The target is the Ig-like domain of human Protogenin.

Target sequence: PTIIAGPQNITTSLHQTVVLECMATGNPKPIISWSRLDHKSIDVFNTRVLGNGNLMISDVRLQHAGVYVCRATTPGTRNFTVAMATLT

Starting minibinder sequence: MRIYDKKSGKYIELPKGGHAWQAYLPDGNVINIQIAREGNNLIIKVELLGRTKFFKTTIPDDFDPDEADIIVFIDLNDNVTVEIDGVPVEEIPQ

Computed backbone of the complex, before any changes:
């Protein structure tokens, strides 16, 4: 799979809404997965995966700061591509 | 974690190490799944066809979502349920 628009480092103010991009192509369509590099949970209440695979974080707080990892995986395989970005 | 799609009879294996996933079902519809640990509870959020459901269960301190058998079931009517290690997980209101 190929990530055609990966996440970019973002510096934001508290209480803002930010979007981390992860758009990928492939046949079959890749599974998009998000995680934090520090292995902590992504905030389920303030976060939504959008229809294009992007990760939206609403009402940003200090706890949301960190490195987010996007992985595009070909279904049923170990083939994947990763991209990551820091939210400050 | 796996998705069971009753309409196709197929399982979709989700990559380990993630906390939020977007996958295409065989019919072309998109399902979004997210998990989060809140103290001694695991919260599972599933979005399909514009509907969002939250599921919550108590987990042991050493719970590892990559080792547990978490299955998201989609029935013939696009209703979503969740089981962990064969035990149904209770849906909670949004």

All effects on binding described here, like the structures behind them, are computed predictions and not laboratory measurements.

The first mutant changes the binder's P to H at position 15 and Y to Q at position 24, and computed binding goes down. The loop proline rests on target I31 and T73; histidine keeps T73 and hydrogen bonds to the T77 backbone but leaves I31. Position 24 meets target K29 either way, and neither change can be blamed alone. The starting design remains the template, the best design so far.

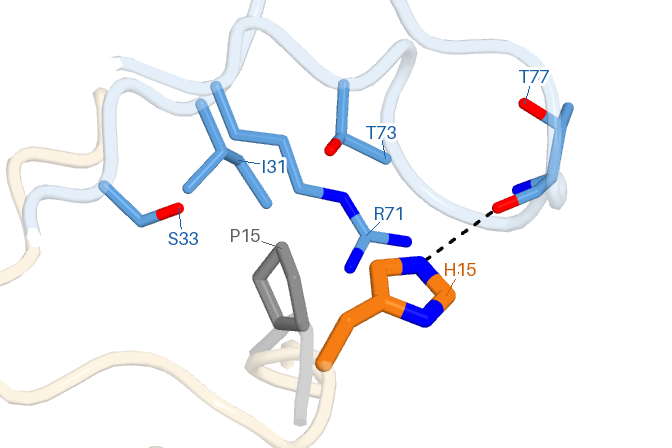
P to H at position 15 near target I31, T73 and T77, with the old side chain gray, the new one orange and target residues blue. Here and below, any dashes link polar atoms that lie close in one sampled model; the discussion ignores those that don't recur across predictions.

Changing P to S at position 15 is predicted to be damaging. Serine trades the packing against target I31 and T73 for a hydrogen bond to S33, which suggests that a polar bond is a poor substitute for the ring's nonpolar fit.

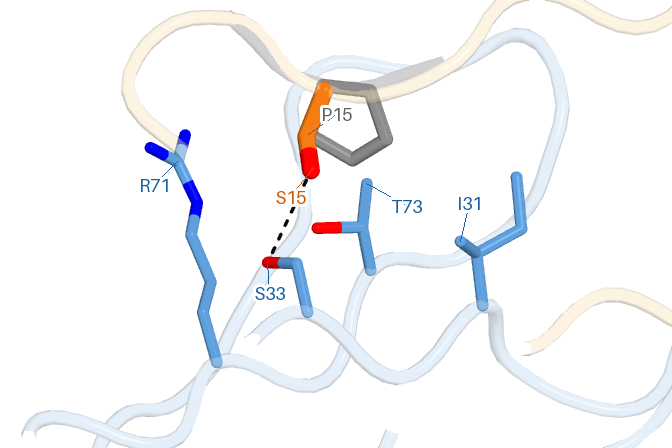
P to S at position 15, with target I31, S33 and T73.

Together, G to M at position 18 and A to Y at position 20 are predicted to be tolerated. Methionine lies against target S33, W34, S35 and R71, where glycine made little contact, and tyrosine adds packing with W34, R48 and V49. Binder H19 loses target S41 and I42, and binder N32 stops packing against target V49, possibly offsetting the gains. Neither change is kept.

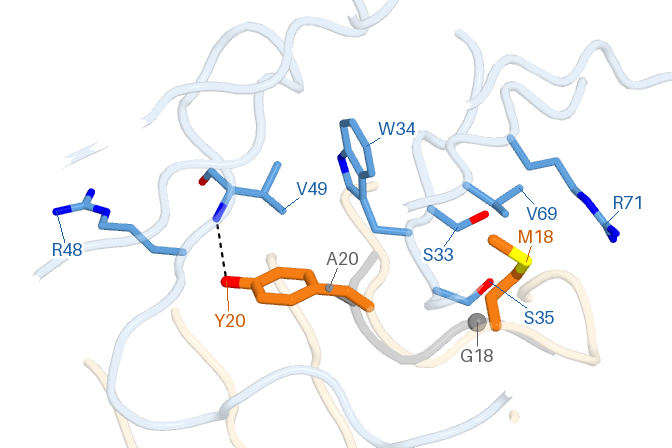
G to M at position 18 and A to Y at position 20, with target W34, V49 and R71.

With G to E at position 18, computed binding holds level and the template stays. Glutamate gives this loop position hydrogen bonds to target S33 and S35 and a salt bridge to R71. These may only repay the cost of taking polar groups out of water.

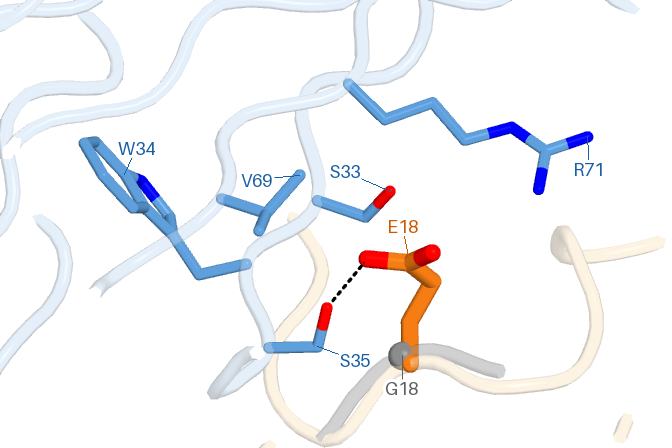
G to E at position 18, with target S33, S35 and R71.

A mutant with A to I at position 20 and Y to R at position 24 comes out even in the prediction and is not kept. Isoleucine adds contact with target W34, I42, V49 and L55, while binder H19 again loses target S41 and I42. Arginine lies against target K29, as tyrosine does.

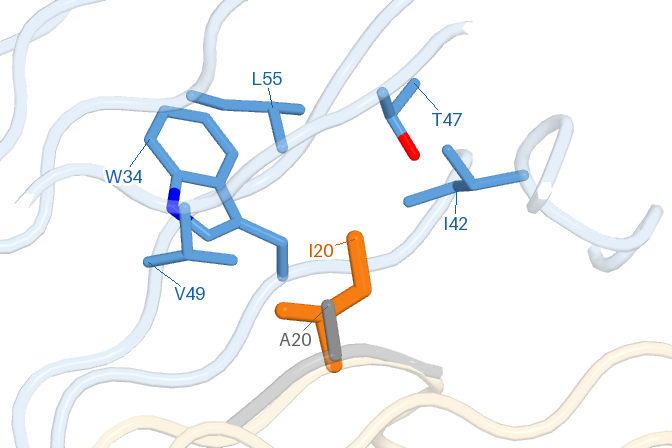
A to I at position 20, with target W34, I42, V49 and L55.

Changing H to F at position 19 is predicted to be advantageous. This strand residue keeps its backbone hydrogen bond to target W34 and its contacts with S41 and I42, and now also reaches W34, S35, L55 and Y68. A phenyl ring probably suits this largely hydrophobic patch better than polar histidine, even though binder Q34 loses a hydrogen bond to target I42. The mutant becomes the template.

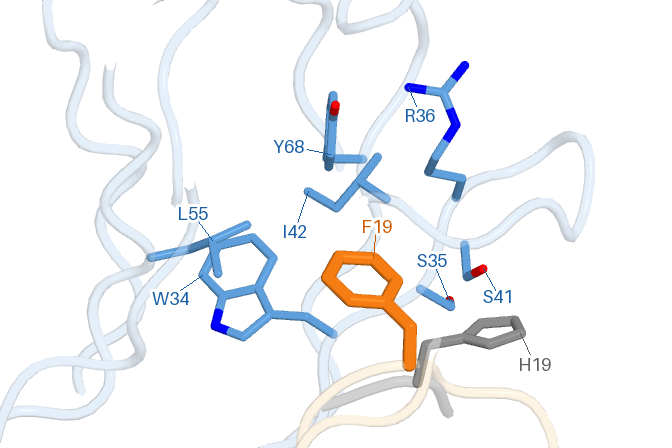
H to F at position 19, with target W34, I42, L55 and Y68.

For N to L at position 32, computed binding goes up. Asparagine touches target V49 and bonds to its backbone; leucine gives up that bond and spreads across V49, L50 and G51, plausibly a better match for this nonpolar stretch. Binder A20 gains contact with target V49, and binder Q22 shifts its side-chain hydrogen bonding from target L50 and G53 to G51. L32 joins the template.

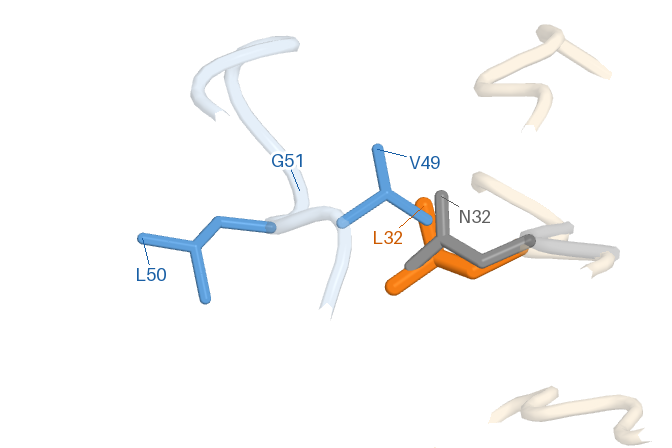
N to L at position 32, with target V49, L50 and G51.

The pair E to D at position 13 and L to R at position 14 is computed to be unfavorable. Position 13 only grazes target I31 in either form, whereas leucine sits against I31 and arginine largely lets go. That lost hydrophobic contact is the likelier cause, though the changes are not tested separately.

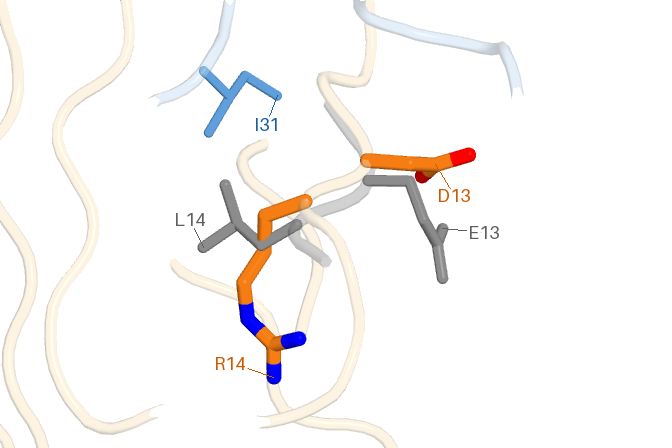
E to D at position 13 and L to R at position 14, with target I31.

Combining L to S at position 32 with A to W at position 36 comes out far behind in the prediction. Serine surrenders nearly all of leucine's contact with target V49, L50 and G51. Tryptophan loses alanine's contact with target D43 and, despite its size, only brushes V44 and F45. Either change could contribute.

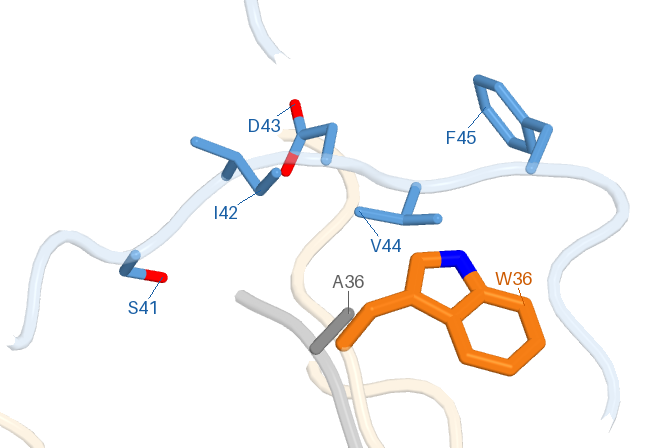
A to W at position 36, with target D43, V44 and F45.

Made alone on the current template, A to I at position 20 is predicted to be strongly damaging. Isoleucine adds target W34 and I42 to alanine's packing with V49, but binder F19 loses its packing with target W34, I42 and L55. The neighbors appear to compete for one patch, which could explain why isoleucine is tolerated in the earlier mutant that still has H19.

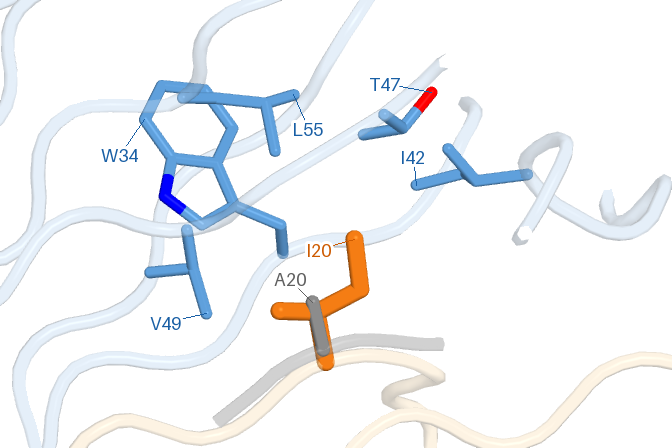
A to I at position 20, with target W34, I42, V49 and L55.

Changing F to V at position 54 leaves computed binding about the same. Phenylalanine leans on target V44 and F45, while valine makes no lasting contact, so this packing seems to add little. The template keeps F54.

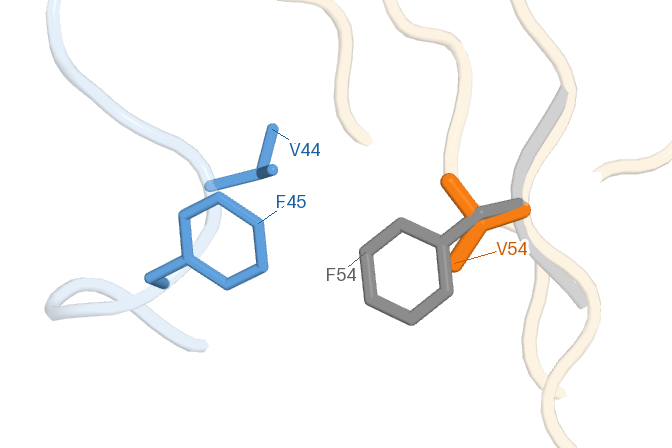
F to V at position 54, with target V44 and F45.

With A to D at position 20, computed binding goes down sharply. The backbone bond to target W34 survives, but a charged group now lies against W34 and V49, where shedding its water is probably costly. Binder Q22 also loses packing with target G51 and G53, and binder L32 with target L50.

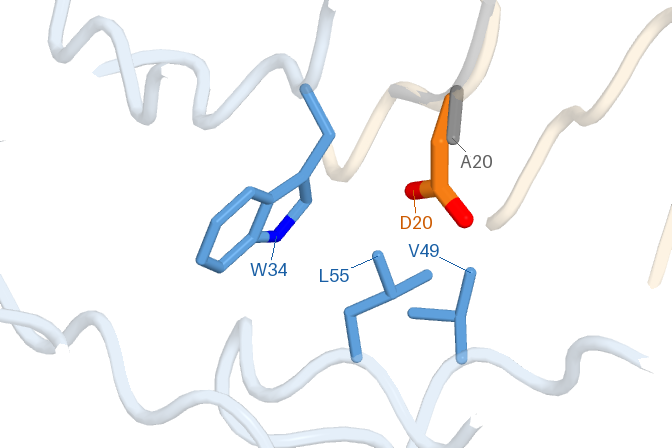
A to D at position 20, with target W34, V49 and L55.

The change F to I at position 54 is predicted to be tolerated and is not carried forward. Of the ring's contacts with target V44 and F45, only a faint touch on F45 remains, again suggesting that they are dispensable.

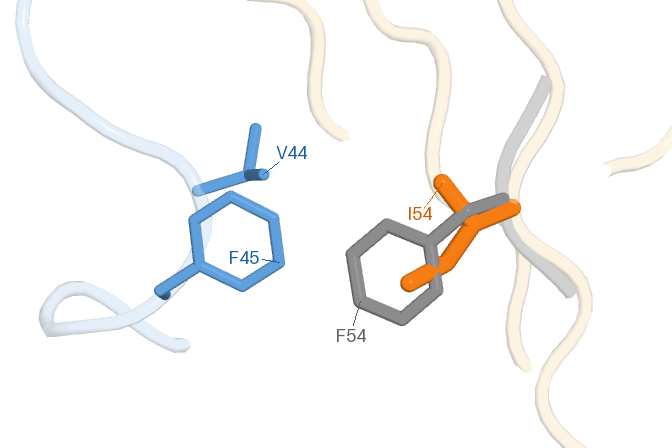
F to I at position 54, with target V44 and F45.

A mutant with G to S at position 17 and A to M at position 36 comes out ahead in the prediction. Position 17 hardly meets target S35 before or after. Alanine reaches only target D43, while the long, flexible methionine also covers nonpolar V44 and F45, and binder I43 loses its contact with target V44. Methionine looks the likelier contributor but is not isolated here. Both changes enter the template.

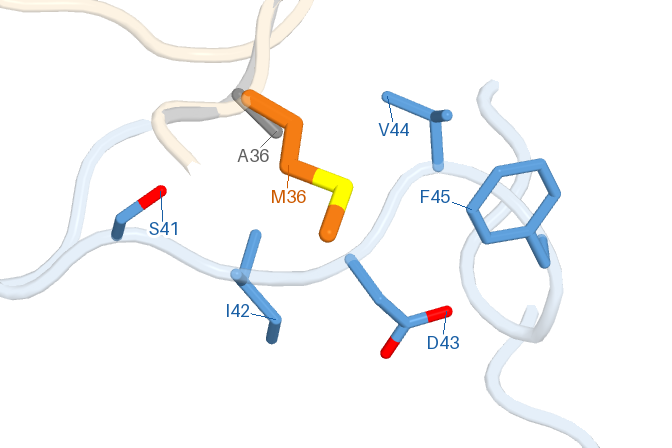
A to M at position 36, with target D43, V44 and F45.

Changing L to Y at position 32 along with Q to G at position 34 is computed to be highly unfavorable. Tyrosine covers the same target residues as leucine, but glycine removes glutamine's hydrogen bonds to the backbone of target T47 and V49 and its packing with R48 and V49. Glycine may also loosen the binder's strand, and a cost from the bulkier tyrosine cannot be excluded.

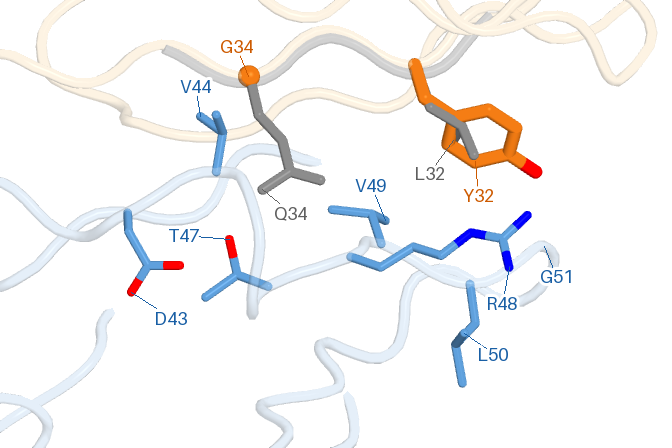
L to Y at position 32 and Q to G at position 34, with target T47 through G51.

The mutant with M to L at position 36 comes out behind in the prediction. Leucine holds target D43 and V44 but loses F45. Since both side chains are hydrophobic, methionine's reach probably makes the difference.

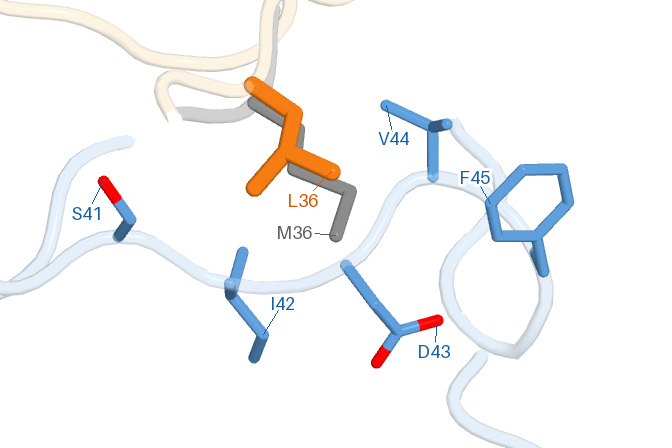
M to L at position 36, with target D43, V44 and F45.

Pairing Q to Y at position 22 with K to M at position 45 is predicted to be damaging. Tyrosine keeps the backbone pairing with target I32 and adds contact with N52, but loses the hydrogen bond to G51. Methionine moves to target R48, giving up lysine's packing and hydrogen bond with V44. Either lost bond could matter.

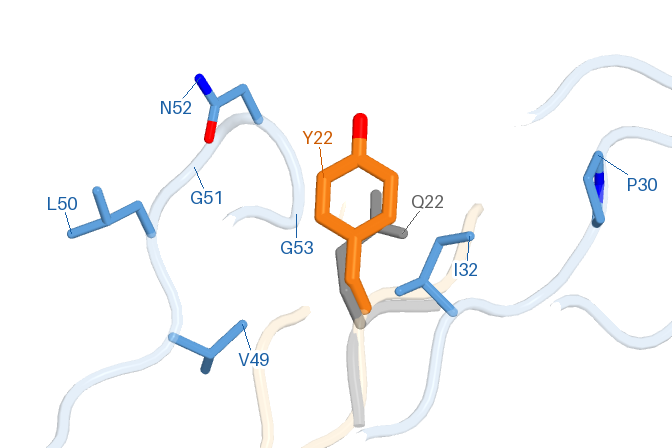
Q to Y at position 22, with target I32, G51, N52 and G53.

The best design carries G to S at position 17, H to F at position 19, N to L at position 32 and A to M at position 36. It comes out far ahead of the start in the prediction, with a confidently modelled interface.

Final sequence: MRIYDKKSGKYIELPKSGFAWQAYLPDGNVILIQIMREGNNLIIKVELLGRTKFFKTTIPDDFDPDEADIIVFIDLNDNVTVEIDGVPVEEIPQ

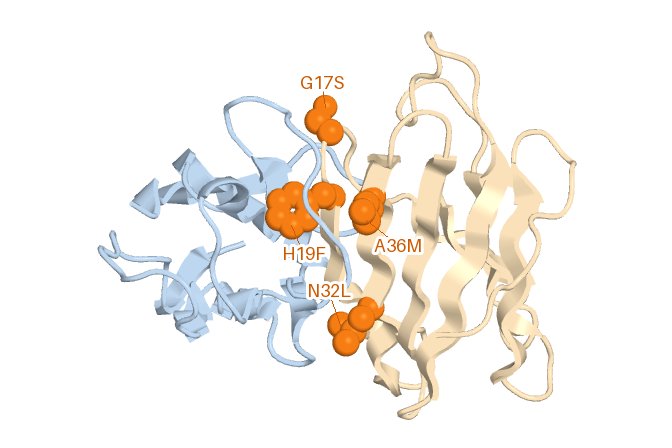
The final complex, with the target pale blue, the binder pale orange and side chains that differ from the start as orange spheres.

Against this target, the predictions favor a binder strand whose backbone pairs with target W34 and I32 through positions 19, 20 and 22, supported by well-fitted nonpolar side chains. These are phenylalanine at 19 for the target's W34, I42, L55 and Y68 patch, leucine at 32 for target V49 through G51, and methionine at 36 to span target D43 through F45. Beside F19, binder position 20 is best left small and uncharged.

The predictions also favor keeping binder P15 on target I31 and T73. Paired changes give less certain support for binder L14 on target I31, and for polar Q22, Q34 and K45, whose side chains bond to the target backbone. Binder positions 18 and 54 accept the replacements tried without a computed gain. The changes to avoid are those that crowd F19, put charge against target W34 and V49, or strip away the packing at binder positions 15, 32 and 36.